Reshaping a nanobody against a bacterial DUF433 protein

Our target is a bacterial protein containing DUF433, a domain of unknown function. The site is mostly helical and rich in charged side chains, with hydrophobic residues among them and a few loops alongside.

The target's sequence is: MTAELVDAIPLSRDAHGVYRIGGNRVTLDLVVRAFNRGATPEEIAQDFPSLQLPDIYQVIGYYLKHGTELAEYFDRRNREEQQMLEAHREEWSPRGLRERLLARRPNR

The starting nanobody is: QVQLVESGGGSVQAGGSLRLSCAASGTLKIINILGWFRQAPGKEREGVAALSLWSGSTYYADSVKGRFTVSLDNAKNTVYLQMNSLKPEDTALYYCAALIGDASDPFDPGDYDYWGQGTQVTVSA

Predicted structure:
Amino acid sequence: MTAELVDAIPLSRDAHGVYRIGGNRVTLDLVVRAFNRGATPEEIAQDFPSLQLPDIYQVIGYYLKHGTELAEYFDRRNREEQQMLEAHREEWSPRGLRERLLARRPNR
Amino acid sequence: QVQLVESGGGSVQAGGSLRLSCAASGTLKIINILGWFRQAPGKEREGVAALSLWSGSTYYADSVKGRFTVSLDNAKNTVYLQMNSLKPEDTALYYCAALIGDASDPFDPGDYDYWGQGTQVTVSA
Repeated sequence: MTAELVDAIPLSRDAHGVYRIGGNRVTLDLVVRAFNRGATPEEIAQDFPSLQLPDIYQVIGYYLKHGTELAEYFDRRNREEQQMLEAHREEWSPRGLRERLLARRPNR
Repeated sequence: QVQLVESGGGSVQAGGSLRLSCAASGTLKIINILGWFRQAPGKEREGVAALSLWSGSTYYADSVKGRFTVSLDNAKNTVYLQMNSLKPEDTALYYCAALIGDASDPFDPGDYDYWGQGTQVTVSA
């Protein structure tokens, strides 16, 4: 079904359902969030040498055309990130830190 | 790319205050988290405070919670660590760091992509 002259969007999904650009570790989330904060594709490419500039433009173009379709993906990604970050709050609390310190203290 | 320069370290007596600054050259637009870490002699580097630029959330290690405050000045591309009620155990080399990618633990130094050179904080008894 691919028309001639049509390139595939350079996104691949990893084992956890995370879209990454050009098969490298840089995520769709990073590029889109940087773009929405005013970064140009050229600025993004300078900060991430593993990314190819045409791939960045294609991904941003896809985002601009299909943002509504990607909204659930970004909402899920945001929830997953917040869940990971919140899971560590008990390790940072007085109770969690105290428990770790008591487990390490010999003869107390 | 991103360069981070810490300043504001020094010597202070217990109970005193210091404010550390971390000036970022380049853009904050690609940064997810700005974090503060510290390392005392003979100890592992540990997370102290972090600020998510994506969500605005702040994170603190239990040992500093209520005493330290992280904040951002967008106009100056500068993150601050206000350290109050300092204790001798806060003595360490303090680093500013930037996390570009996905975050799962704001205090895992292995997740951070850019690091400053560090600024020394010494707290006398």

Numbering runs sequentially along each chain, without an antibody scheme. Every structure and outcome here is a prediction, with no binding measurements behind it.

At the outset, the binder's CDR1 lies against the target's R37 and D47, CDR2 meets R33 and L85, and CDR3 stretches from F48 past R77 to W92. Each mutant is built on the best design so far, the incumbent, and compared with it. Substitutions always refer to the binder.

We begin with S52L/D102E, which is predicted to stabilize the complex. In CDR2, S52 had no steady contact, whereas leucine rests on the target's L85. In CDR3, D102 paired with the target's R77 but sat near the like charge of D29. Glutamate, one carbon longer, keeps R77, adds a salt bridge to R20 and lies against T27. Either substitution could outweigh the contacts lost elsewhere in CDR3, and both go into the new incumbent.

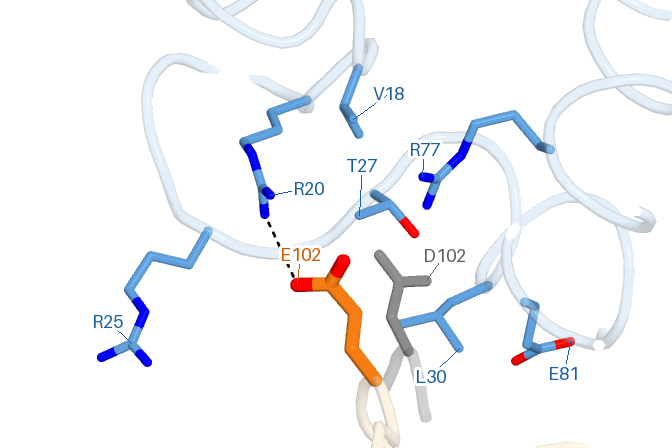
D102E near the target's R20, T27 and R77, with the old side chain gray, the new one orange and target residues blue. Throughout, dashed lines are the polar contacts of just the one model drawn; some don't hold up in repeat predictions, and the text doesn't count them.

K29Y/W54H is predicted to destabilize the complex severely, leaving no reliable pose. In the incumbent, K29 of CDR1 lies along the target's R37, G38 and A39 and pairs with E43, while W54 of CDR2 covers R33, N78 and E81. Tyrosine gives up the charge and histidine offers a smaller ring, but we cannot tell which matters more.

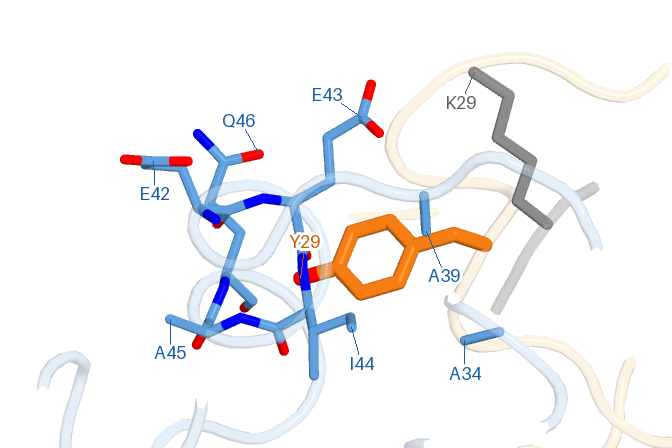
K29Y laid onto the incumbent's pose, near the target's A39 and E43.

With I30R/L53I, the prediction is a less stable complex. The binder's I30 sat against the target's A34, I44 and D47. Arginine forms a salt bridge with D47 but leaves A34 and I44 for A39 and E43. Position 53 touches the target's R37 either way. The new charge pair probably fails to repay the lost hydrophobic packing.

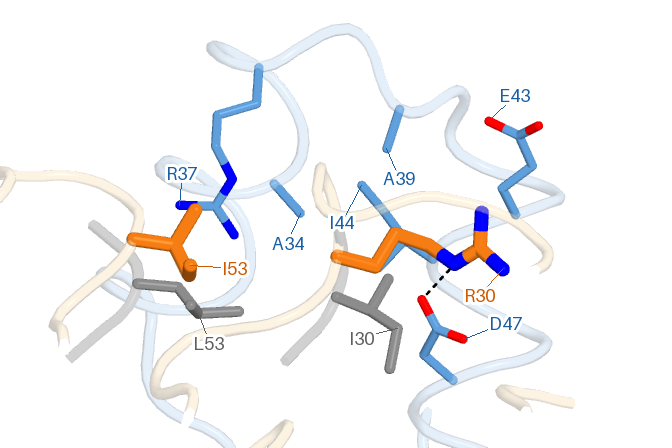
I30R/L53I with the target's A34, R37, I44 and D47.

L28E/E102Y is predicted to be strongly destabilizing, and no dependable pose emerges. L28 in CDR1 only grazed the target's R37, whereas E102 held salt bridges to R20 and R77. Tyrosine cannot replace those, which makes it the likelier culprit, though a new charge at 28 might also disturb CDR1.

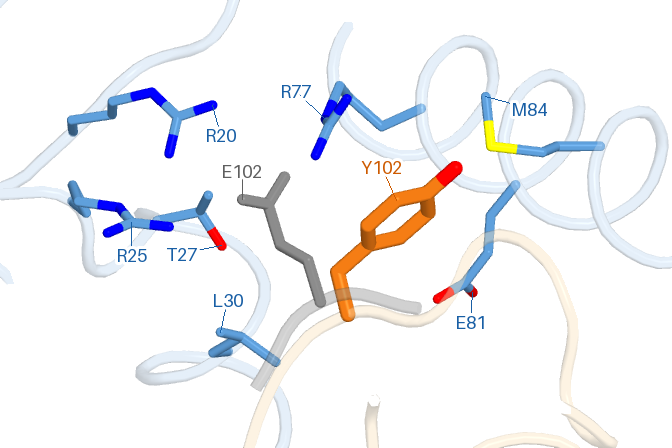
E102Y laid onto the incumbent's pose, near the target's R20, T27 and R77.

K29W/S104A is also predicted to destabilize the complex greatly, with no trustworthy placement of the binder. Tryptophan puts a bulky, neutral ring where lysine reached the target's E43. In CDR3, S104 touched the target's M84 and bonded to H88 through its backbone, which alanine could in principle still do. Suspicion therefore leans toward position 29.

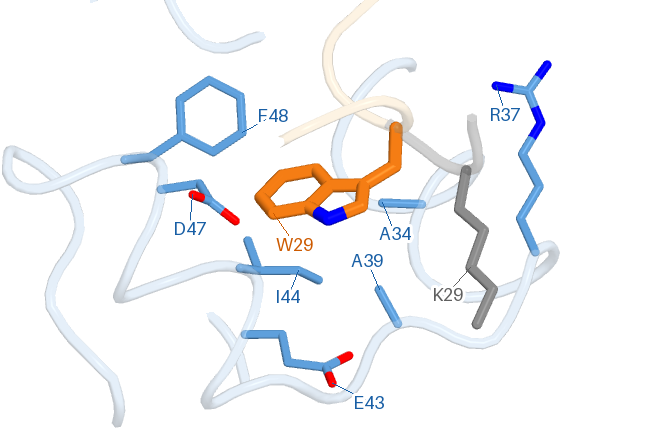
K29W near the target's R37, A39 and E43.

Next, I100V/S104N destabilizes the predicted complex. I100 in CDR3 touched the target's D47 and F48, and the shorter valine reaches only F48. N104 merely brushes M84, L85 and H88, without serine's backbone hydrogen bond. The binder's I30 also loses the target's I44, so the cost may be a general loosening.

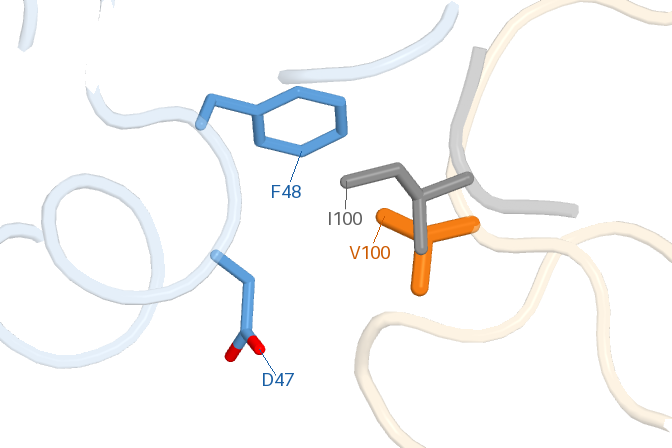
I100V beside the target's D47 and F48.

L53Q/I100Y is likewise predicted to destabilize the complex. Q53 still meets the target's R37, and Y100 keeps F48 while trading D47 for a hydrogen bond to R25. Elsewhere, the binder's K29 loses its salt bridge to E43 and its Y114 loses a hydrogen bond to D47, although its D113 pairs with R25. With gains and losses mixed, the contacts offer no clear explanation.

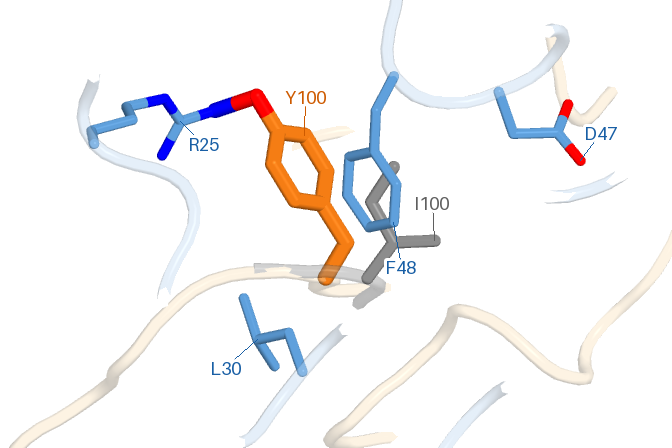
I100Y among the target's R25, L30, D47 and F48.

For K29F/I100L/P106W, we get a large predicted destabilization and no credible pose. Leucine is a modest change beside the target's F48, while tryptophan is a drastic one where P106 of CDR3 met L85. Still, every aromatic replacement for K29 so far has coincided with a lost pose, suggesting that a slender, positive side chain suits that spot.

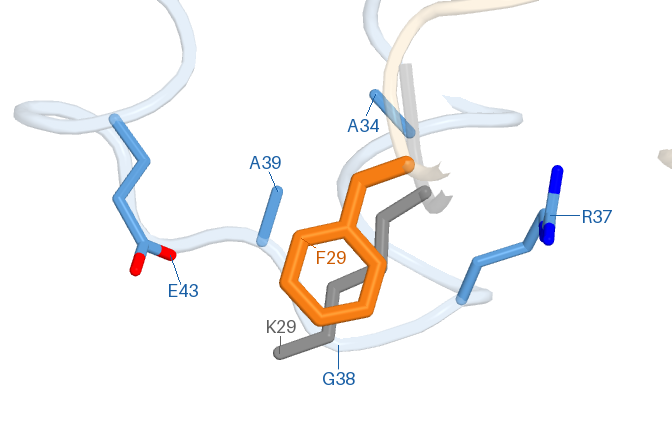
K29F near the target's R37, G38, A39 and E43.

I100M/G101F is predicted to stabilize the complex. Methionine preserves isoleucine's contacts with the target's D47 and F48. Glycine hardly reached L30, but phenylalanine settles against R25, L30 and F48. Next door, the binder's E102 gives up R20 and comes near D29, while gaining a hydrogen bond to T27. Covering a hydrophobic patch with the ring is the likeliest benefit, though it is not tested alone. This mutant becomes the incumbent.

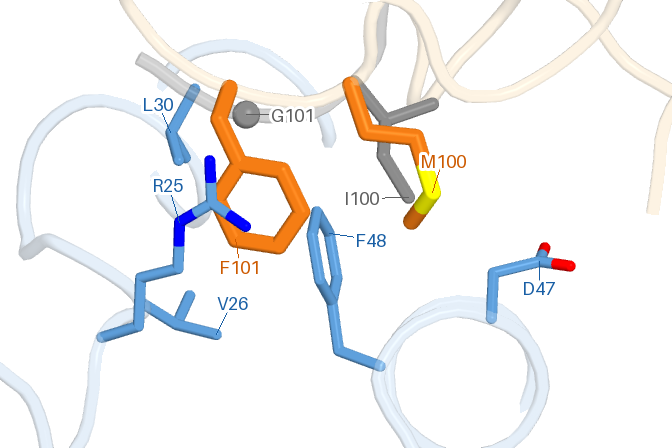
I100M/G101F with the target's R25, L30, D47 and F48.

T27V/F101Y yields a complex predicted to be less stable. The binder's position 27, in CDR1, only skims the target's D47 before and after, and Y101 has the same partners as phenylalanine. The contacts do not explain this result, though the added hydroxyl may be awkward to bury.

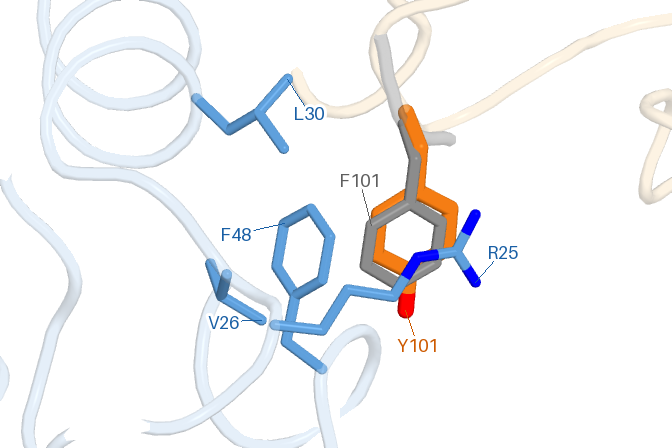
F101Y beside the target's R25, L30 and F48.

F101E/D105N is predicted to destabilize the complex. Glutamate retains the target's L30 but loses R25 and F48, forming no salt bridge with that arginine. Further along CDR3, position 105 exchanges contact with H88 for a hydrogen bond to W92. The result fits a preference for a nonpolar ring at 101.

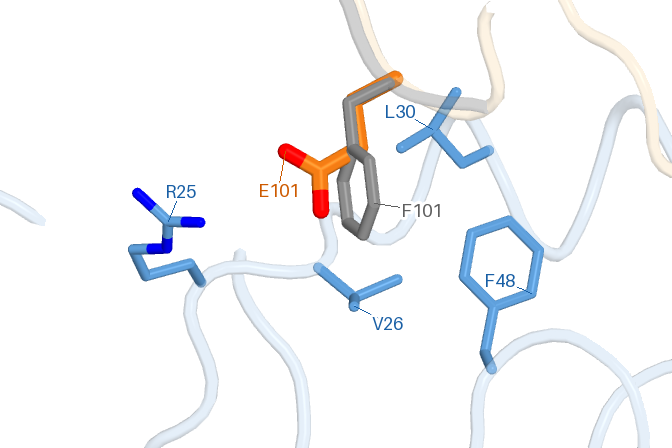
F101E near the target's R25, L30 and F48.

W54L/M100N also lowers the predicted stability. Tryptophan lay on the target's R33 and E81, and leucine meets R33 and N78. Asparagine keeps F48 but loses D47. Both side chains shrink, and one turns polar beside an aromatic ring, so poorer hydrophobic cover is a plausible cause.

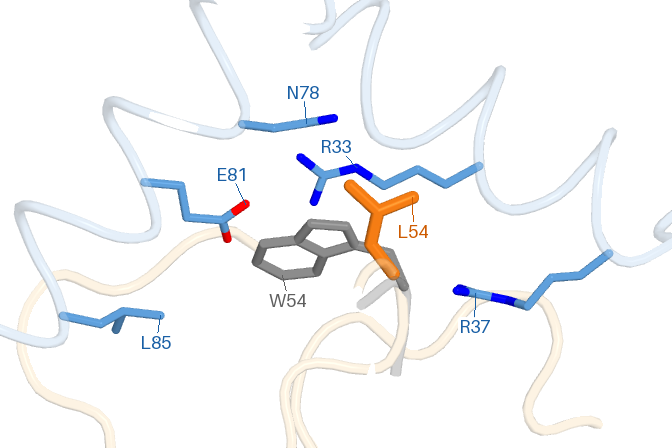
W54L near the target's R33, N78 and E81.

K29D/F101W is predicted to destabilize the complex sharply, and the pose becomes unreliable. Aspartate reverses the charge that paired with the target's E43, presumably inviting repulsion. Tryptophan may also be too large for the space phenylalanine fills between R25, L30 and F48.

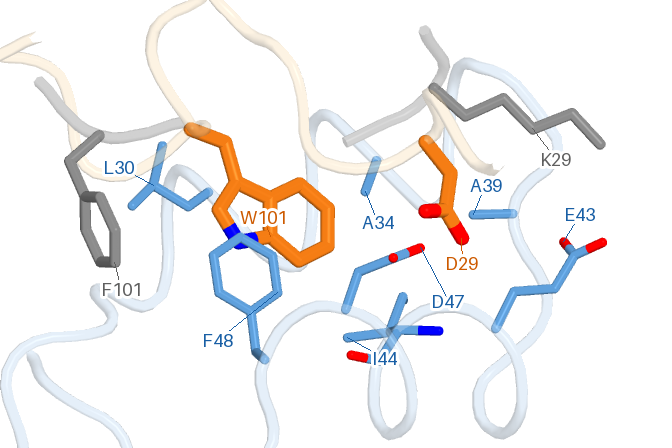
K29D/F101W laid onto the incumbent's pose, near the target's L30, E43 and F48.

A103W/S104F comes out as destabilizing in the prediction. A103 in CDR3 scarcely met the target, whereas tryptophan hydrogen bonds to E81 and lies on M84 and L85. F104 leaves M84, bonds to H88 through its backbone and contacts the target's tail, including L101, L102 and R105. But the pose shifts, and the binder's N32 loses its hydrogen bond to the target's R33. The two rings may win their contacts by displacing the rest of the interface.

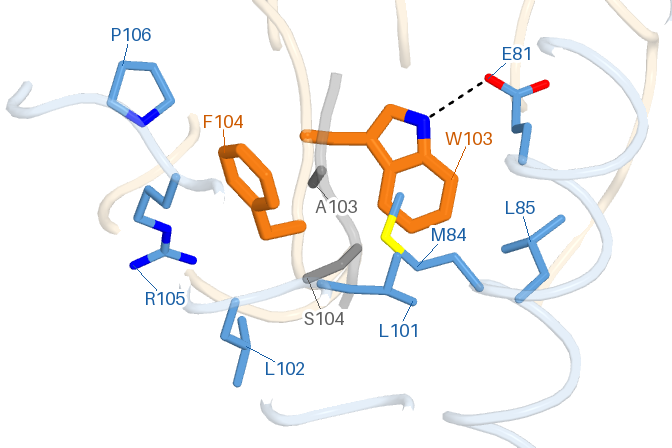
A103W/S104F with the target's E81, M84, L85, L101 and L102.

T58P/S104M/P106L is predicted to stabilize the complex. Position 58 in CDR2 has no steady contact before or after. M104 trades contact with the target's M84 for a backbone hydrogen bond to H88, and L106 rests on L85 as proline did. The binder's K29 even loses its salt bridge to E43, so that pairing is not the whole story of the lysine. The contacts explain little here, and altered loop flexibility is only a guess. All three substitutions pass into the incumbent.

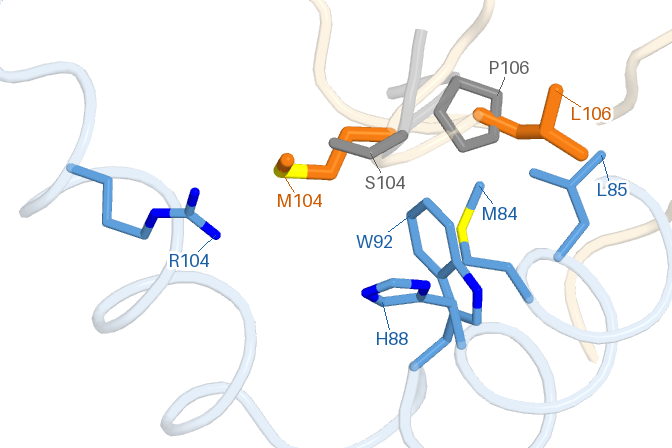
S104M/P106L near the target's M84, L85 and H88.

E102I/D111E is predicted to destabilize the complex. Position 111 in CDR3 stays clear of the target. Isoleucine at 102 touches L30 and E81 and removes the like charge near D29, but forfeits the hydrogen bond to T27 and the salt bridge to R77. Those polar contacts appear to be worth more than the relief.

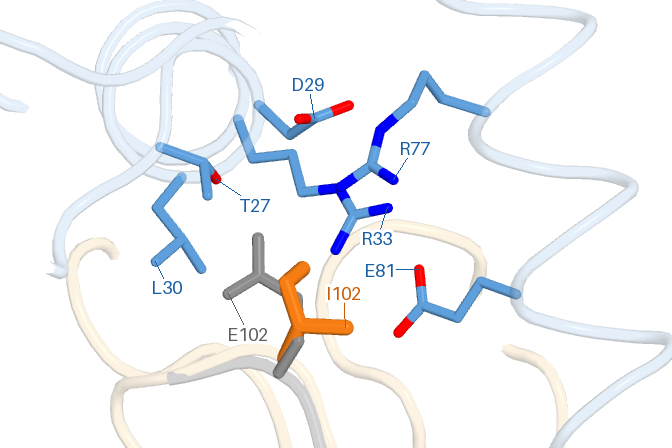
E102I among the target's T27, D29, L30 and R77.

The best design overall therefore carries S52L/T58P/I100M/G101F/D102E/S104M/P106L. It is predicted to form a far more stable complex than the starting nanobody, with a confidently modelled interface.

Its sequence is: QVQLVESGGGSVQAGGSLRLSCAASGTLKIINILGWFRQAPGKEREGVAALLLWSGSPYYADSVKGRFTVSLDNAKNTVYLQMNSLKPEDTALYYCAALMFEAMDLFDPGDYDYWGQGTQVTVSA

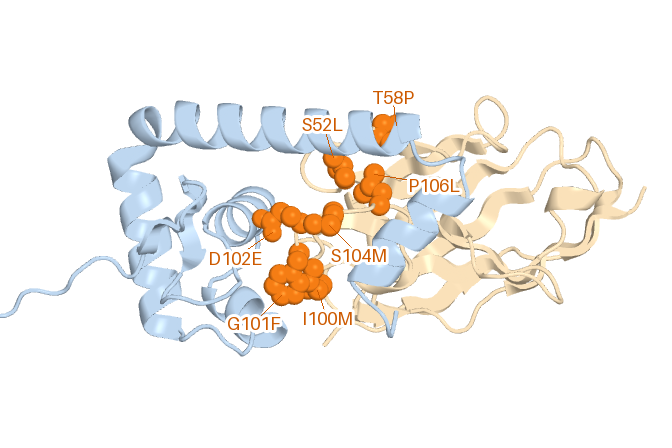
The whole final complex, with the target pale blue, the binder pale orange and side chains that differ from the start as orange spheres.

So what does this target want? Because substitutions came in groups, each preference is an inference. In CDR3, the predictions favor methionine at 100 and phenylalanine at 101 over the target's patch around L30 and F48, followed by glutamate at 102 to reach T27 and R77. They favor leucines at 52 and 106 against the target's L85, tryptophan at 54 over R33, and methionine at 104 with its backbone bonded to H88. In CDR1, they favor lysine at 29 along the target's R37 to A39, and isoleucine at 30 against I44.

They argue against aromatic or acidic residues at 29, arginine at 30, a shorter side chain or tyrosine at 100, a polar or larger side chain at 101, losing the acid at 102, and bulky rings at 103 and 104 together.